# Editing a minibinder against a cytochrome c domain-containing protein

The target was a cytochrome c domain-containing protein from Alphaproteobacteria: MRKASLLLLFLLSACQAPAPPDRFRATGETIAMSGGDAGAEAACFTCHGLQGEGDGRDAPRLAGLDAGYLHRQLDDYANGRREHAAMREIARKLGDGDRSKVSAFYAAIRPAAWPVEAGSPTGARLYDEGDPARGLPSCASCHGVGGVGDAANPPLAGQSAAYIAGQLRAWREAKRNNDPLGEMRRVSRLLSDAELAAVSRHAASFPPHPPEARATSPAARRADPRNDVSEPRPRAAGSSRRGE

The starting design was a 75-residue minibinder: MSLLNEDSKYKVSWLFKEDGKVIAATTNQVTYKMLEQLVFYPKVEILSIENLTLKNKKIPDVSEVIKILKKKKEE

Predicted structure:
């Protein structure tokens, strides 16, 4: 009798309705500024900047990247296909709707110009031509001339050289595994350390482009299924779906 | 002003507003660059600034900091 009454009291207490959701956290801007469910210490802007410009080091520019690409990176941080301790903690605290909203917020920001690094002849050649003798495709064939990118292949123009180099090393070391066809892992393993650094600096030297430039890039036209006459239809030809 | 220099870190408390309503109140550690960005962000109201690098010197007049930063931007 007392034991049954205690069980009933515990069950009644466990049925308390949850507090209403905070509707002020519904916008991508609010999530970027306040951290949403990840908390204020993890507010996106504290590392990625108020304009999504990045920190010029390990925190990449988010401004003007494809919203679908950004959302997928948050998913892949949360599920471990892309290793990063801080971003995993943040991503796991964001629901799917909030990941979508903050991704759309940053995607809509027009990237600002920032100081470009000097490129190199080796970096330029690898970017524009690759090395057919070793089976290394040009970076431009997917990321576009001038690093403009497309919906599937993130722009490299104006991205931090340290970030690009870090991602190539993460692909090489299997710490980043979200390239659907393994293309970026294959590319990164074909580069020497010096070549990896040189191509990263070269891609970073391109001025950043507004989002609309991606829709007209040669990479966007090449990714169009209507242009696939002799190969299986590419779904992002070695692109950001493979986690660049 | 010696309390407002580019090499310092700052503890900043601020309000985020939407349509005149306070949506969030937060405190962050930020760089000088981020402090400047917050000052010019339309939906932000700065409540307090503390220079963490200069032994946590609290800046007594936030409005004067805003005026200084706006003057620098116009130059």
């Amino acid at each position: 009798m007392r034991k049954a009454s205690l069980l009933l009291l515990f069950l009644l207490s466990a049925c308390q309705a949850p507090a209403p959701p905070d509707r002020f956290r519904a916008t991508g801007e609010t999530i970027a500024m306040s951290g949403g469910d990840a908390g204020a210490e993890a507010a996106c802007f504290t590392c990625h900047g108020l304009q999504g410009e990045g920190d010029g080091r390990d925190a990449p520019r988010l401004a003007g990247l494809d919203a679908g690409y950004l959302h997928r990176q948050l998913d892949d941080y949360a599920n471990g296909r892309r290793e990063h301790a801080a971003m995993r903690e943040i991503a796991r605290k964001l629901g799917d709707g909030d990941r979508s909203k903050v991704s759309a917020f940053y995607a809509a920001i027009r990237p600002a110009a920032w100081p470009v690094e000097a490129g190199s002849p080796t970096g330029a050649r690898l970017y524009d031509e690759g090395d057919p003798a070793r089976g290394l495709p040009s970076c431009a064939s997917c990321h576009g001339v001038g690093g403009v990118g497309d919906a599937a292949n993130p722009p490299l123009a104006g991205q931090s050289a340290a970030y690009i180099a870090g991602q190539l090393r993460a692909w090489r070391e299997a710490k980043r595994n979200n390239d659907p066809l393994g293309e970026m892992r294959r590319v990164s393993r074909l580069l020497s350390d010096a070549e990896l650094a040189a191509v990263s600096r070269h891609a970073a030297s391109f001025p950043p482009h507004p989002p609309e430039a991606r829709a007209t890039s040669p990479a966007a036209r090449r990714a169009d299924p209507r242009n696939d006459v002799s190969e299986p239809r590419p779904r992002a030809a070695g692109s950001s779906r493979r986690g660049e | 002003m010696s309390l407002l220099n580019e090499d310092s870190k700052y503890k900043v408390s601020w309000l985020f507003k939407e349509d005149g309503k306070v949506i969030a109140a937060t405190t962050n550690q930020v760089t000088y660059k981020m402090l400047e960005q917050l000052v010019f962000y339309p939906k932000v109201e700065i409540l307090s600034i503390e220079n963490l690098t200069l032994k946590n010197k609290k800046i007594p007049d936030v409005s004067e900091v805003i005026k200084i930063l706006k003057k620098k931007k116009e130059e």

The site on the target included hydrophobic F24, M33, F45 and L50, polar T46, and acidic E29 and E53. The binder met it with two strands, a helix and a loop. All structures and outcomes here came from computation, and no affinity was measured.

## D to E at position 19

Binder D19, in a loop, had no stable contact with the target. Changing it to E left the predicted affinity about the same. The longer side chain found no partner either, and the starting design was kept.

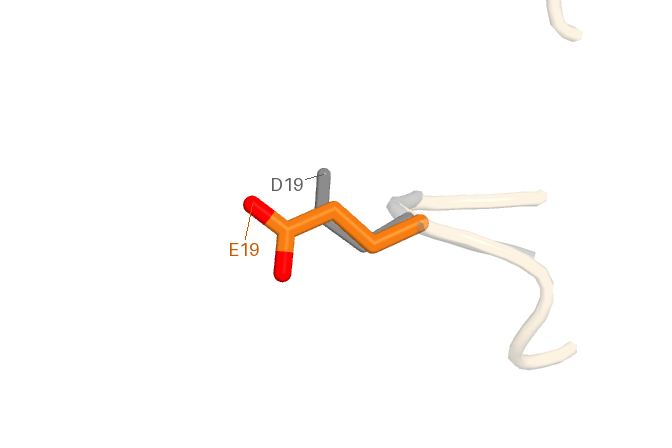
D to E at binder position 19, old binder overlaid on the new pose, with the old side chain gray and the new one orange; target residues, blue in close-ups, are too distant to appear. These views use one predicted model apiece and draw its polar contacts as dashes; the text counts only contacts that most of the models share.

## F to N at position 16

F16, on the first strand, rested against target E29 and M33. According to the model, N here likely diminished binding. The variant could not be placed reliably, perhaps because a small amide cannot cover methionine as an aromatic ring does.

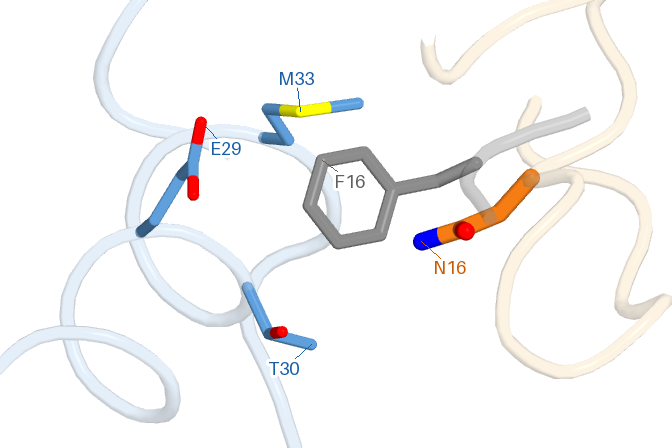
F to N at binder position 16, with target E29, T30 and M33.

## E to N at position 18

E18, on the same strand, lay near the like charge of target E29. With N in its place, the computed result was level with the best design so far. N18 removed the charge but made no lasting contact, suggesting that the repulsion had cost little.

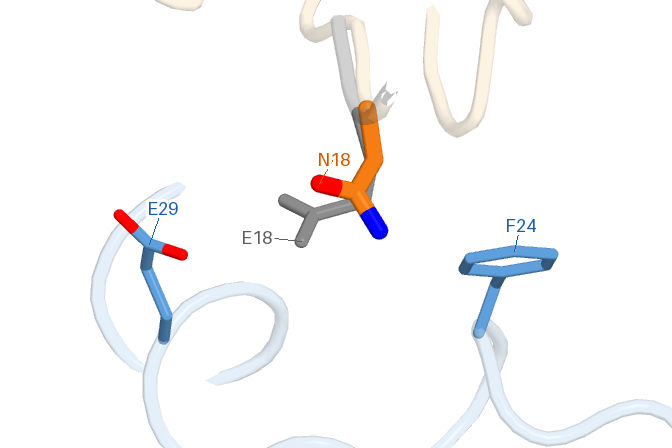
E to N at binder position 18, with target F24 and E29.

## N to E at position 28

N28, on the second strand, hydrogen-bonded to the backbone of target A40 and lay against F45. Substituting E gave a binder predicted to be looser, with an uncertain pose. Glutamate is longer, charged and lacks the amide's hydrogen-bond donor, any of which could have spoiled the fit.

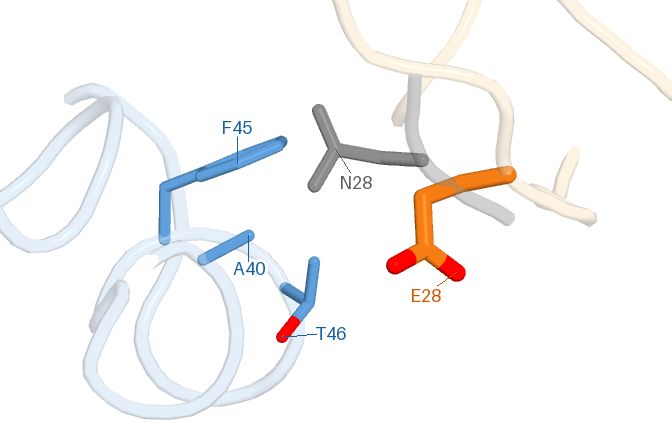
N to E at binder position 28, with target A40, F45 and T46.

## V to W at position 30

V30, also on the second strand, touched target F45. The change to W decreased the predicted affinity. No dependable binding arrangement emerged, possibly because the indole was too bulky for a space that suited valine.

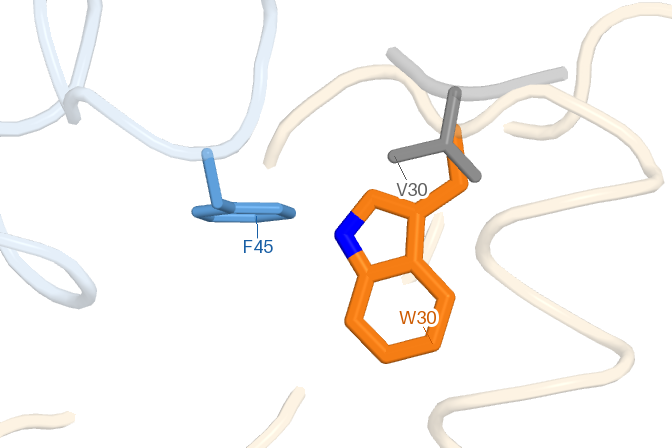
V to W at binder position 30, overlaid on the earlier design's pose, with target F45.

## L to F at position 38

L38, in the binder's helix, packed against target F45 and L50. The model indicated that F here had little effect on binding. The ring kept both partners, so this hydrophobic patch seemed to accept a larger side chain without rewarding it.

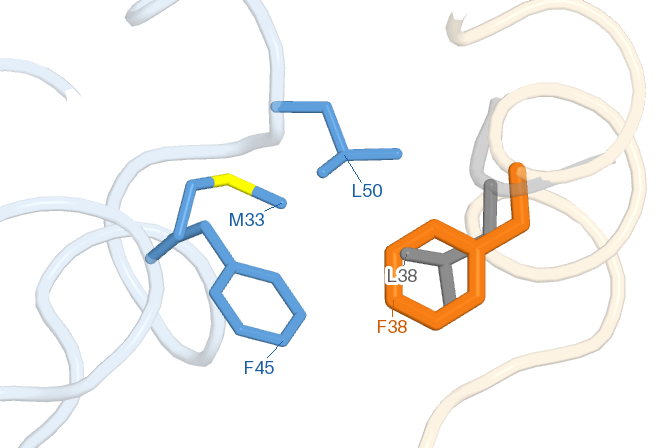
L to F at binder position 38, with target M33, F45 and L50.

## Q to W at position 37

Q37, in the same helix, leaned on target L50 and hydrogen-bonded to E53. Replacing it with W was a predicted step back from the best design so far. The pose became doubtful. A rigid ring probably could not reproduce glutamine's combination of packing and polar reach.

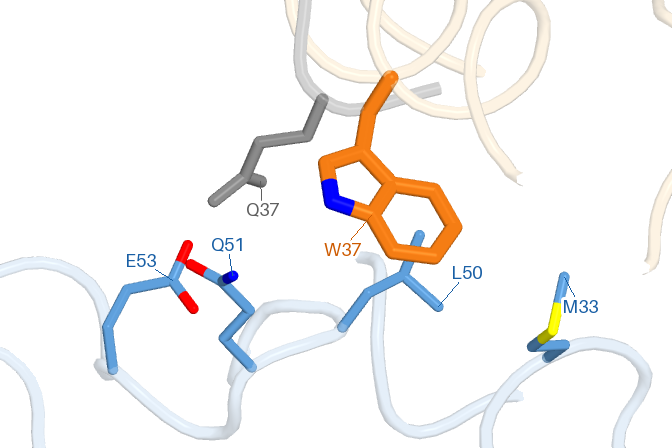
Q to W at binder position 37, with target M33, L50, Q51 and E53.

## Q to H at position 37

The next variant replaced the same Q37, with its contacts to target L50 and E53, by H. This binder was expected to hold the target more loosely, and its placement was also unreliable. Histidine is smaller than tryptophan and can hydrogen-bond, so glutamine's length and flexibility may have been what both rings lacked.

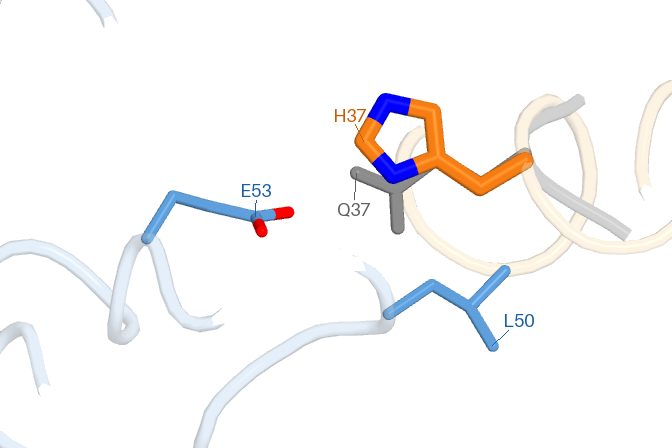
Q to H at binder position 37, with target L50 and E53.

## L to M at position 38

L38, the helix contact with target F45 and L50, was changed to M. Predicted affinity hardly moved. M38 kept L50 but lost F45, while binder F16 picked up target T30. These shifts may have offset each other, and the edit was not kept.

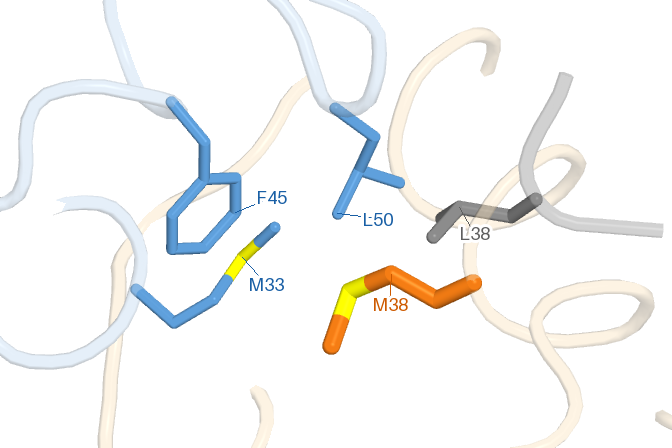
L to M at binder position 38, with target M33, F45 and L50.

## Y to D at position 41

Y41, in the loop after the helix, hydrogen-bonded to target E29 and packed against E29, M33 and L50. In the model, D here greatly diminished binding and left no trustworthy pose. Aspartate removed the ring and the hydroxyl and likely put a negative charge near E29.

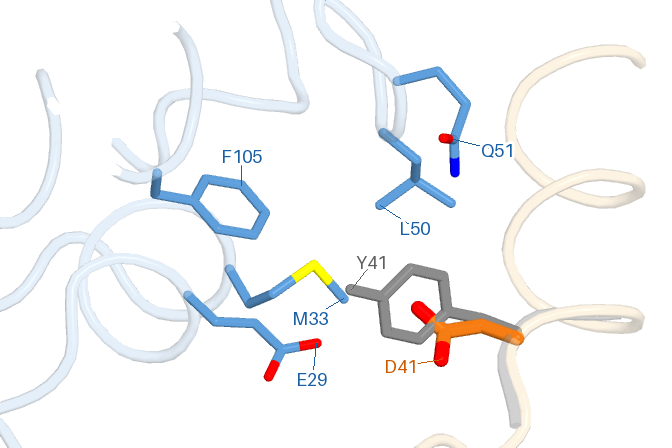
Y to D at binder position 41, overlaid on the earlier design's pose, with target E29, M33, L50, Q51 and F105.

## L to K at position 38

Here K replaced L38 against target F45 and L50. The prediction fell below the best design so far, and the binder's position was uncertain. Since F and M were tolerated, the likely problem was a charge on a hydrophobic patch.

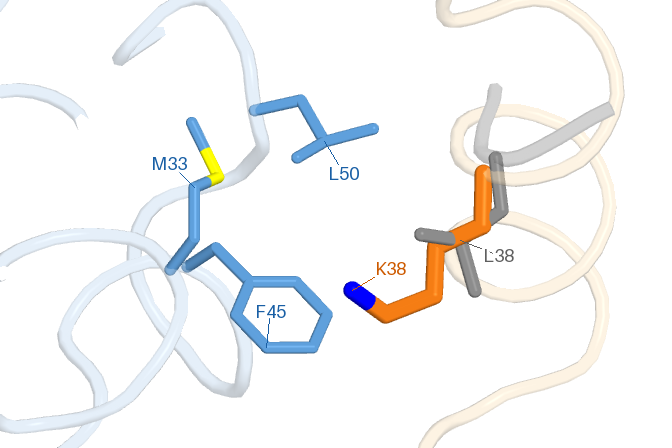
L to K at binder position 38, with target M33, F45 and L50.

## Y to F at position 41

Changing Y41 to F preserved the ring that had touched target E29, M33 and L50 but removed the hydroxyl bonded to E29. The variant was predicted to bind more loosely and had no well-defined pose. That pointed to a role for the hydrogen bond, while the larger loss with D suggested that the ring or the absence of charge mattered too.

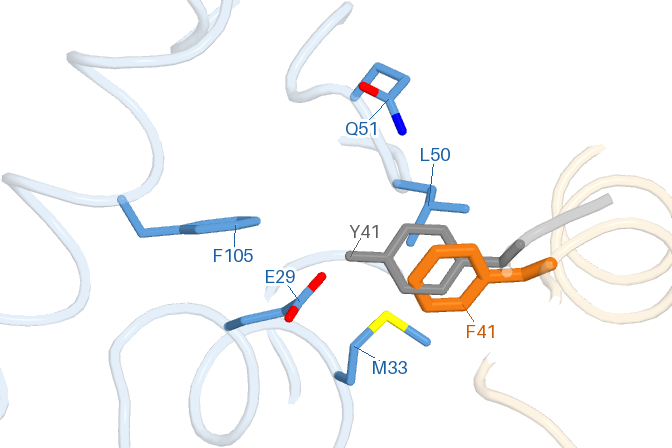
Y to F at binder position 41, with target E29, M33, L50, Q51 and F105.

## M to L at position 34

M34, in the helix, sat against target T46. The change to L increased the predicted affinity, and this variant became the best design so far. L34 touched the same residue, so the contacts did not explain the gain. A branched, less flexible side chain may simply have fitted better.

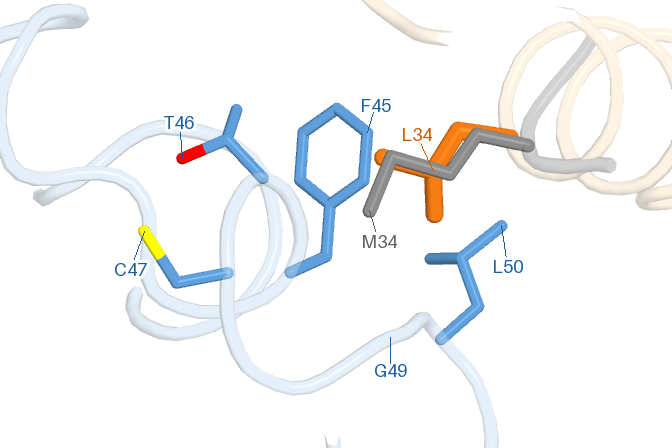
M to L at binder position 34, with target F45, T46, C47, G49 and L50.

## A to G at position 24

In the design carrying L34, binder A24 on the second strand had no persistent target contact. By the model's account, G here greatly enhanced binding, and it was carried forward with L34. G24 only grazed target F24, but binder W14, F16 and T26 all gained packing against that ring. Removing the methyl group probably let it settle onto the binder's strands.

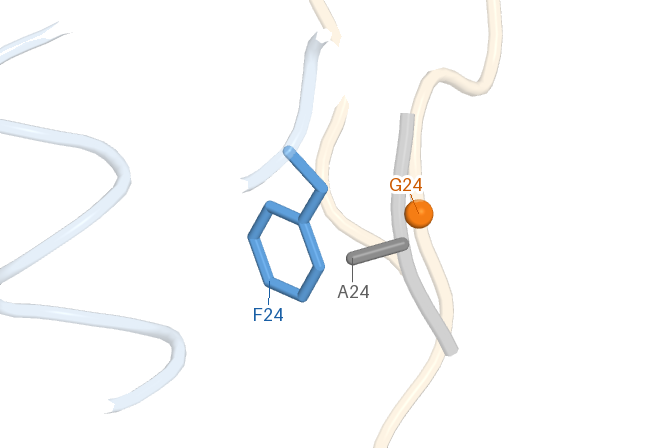
A to G at binder position 24, with target F24.

## D to E at position 19, revisited

Loop residue D19, still without a regular target partner, was changed to E in the design carrying L34 and G24. The computed outcome matched the best design so far. E19 again made no stable contact and was not kept.

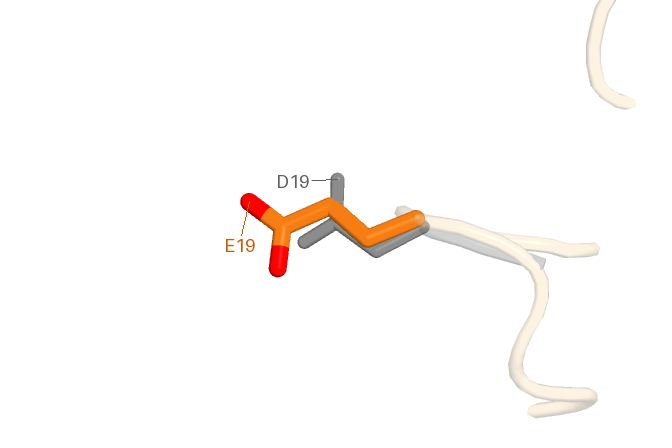
D to E at binder position 19, with no target residue near enough to draw.

## K to E at position 21

K21, on the second strand, had no consistent contact with the target. With E there, the binder was predicted to be about as tight as the best design so far, which was retained. E21 formed a salt bridge with target R23, but water may have competed for these charges and left little net benefit.

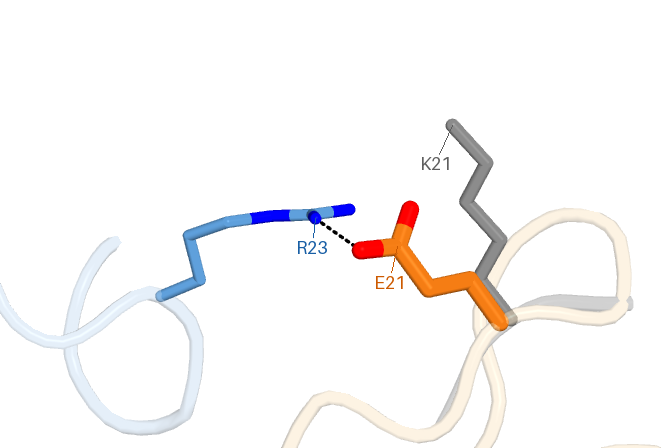
K to E at binder position 21, with target R23.

## I to D at position 23

Binder I23, on the second strand, had touched target F24 at the start and now rested on target R23. Changing it to D decreased the predicted affinity. D23 packed against target F24 and R25 and hydrogen-bonded to the R25 backbone, but binder W14 lost its contact with F24. The new contacts apparently did not make up for the lost hydrophobic packing.

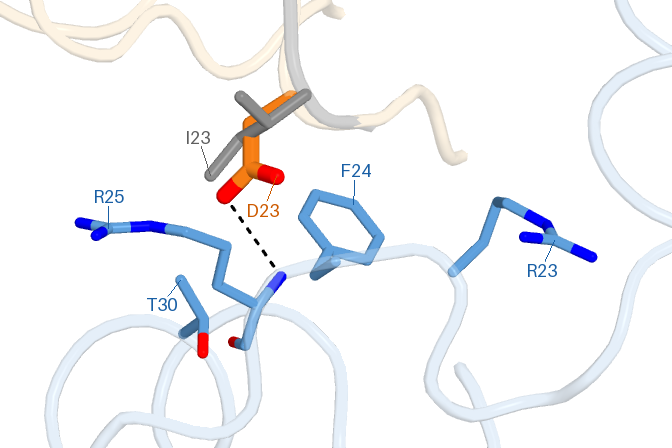
I to D at binder position 23, old binder overlaid on the new pose, with target R23, F24, R25 and T30.

## The resulting design

The best design overall carried M to L at position 34 and A to G at position 24: MSLLNEDSKYKVSWLFKEDGKVIGATTNQVTYKLLEQLVFYPKVEILSIENLTLKNKKIPDVSEVIKILKKKKEE

It was predicted to bind far better than the starting design, and its modelled interface was confident.

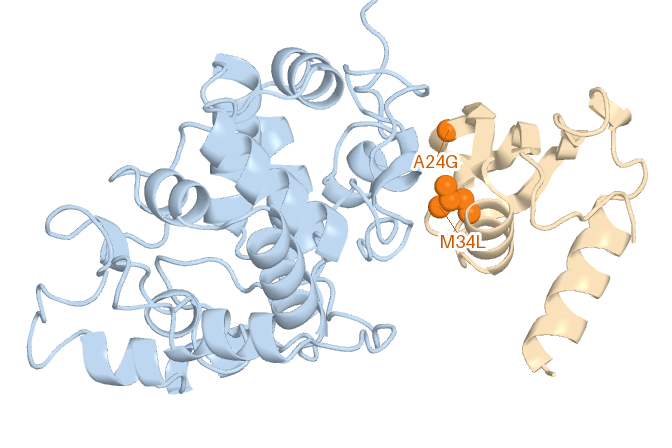
The final complex, with the target pale blue, the binder pale orange and the side chains that differ from the start as orange spheres.

## What this target wants from a binder

The predictions favored room for target F24, with glycine at binder position 24 and W14, F16 and T26 packing around the ring. They favored an aromatic at binder position 16 over target M33, leucine at 34 against T46, and a hydrophobic residue at 38 against L50, where L, F and M were comparable.

The preferred polar contacts were specific: binder N28 to the backbone of target A40, Q37 to E53, and the hydroxyl of Y41 to E29. Binder K33 and K43 formed salt bridges with target E53 and E29, respectively, though neither was varied.

The predictions disfavored acids at binder positions 23, 28 and 41, lysine at 38, asparagine at 16, tryptophan at 30, tryptophan or histidine at 37, and removal of the hydroxyl at 41. The edits at 18, 19 and 21 made little computed difference, even when one added a salt bridge.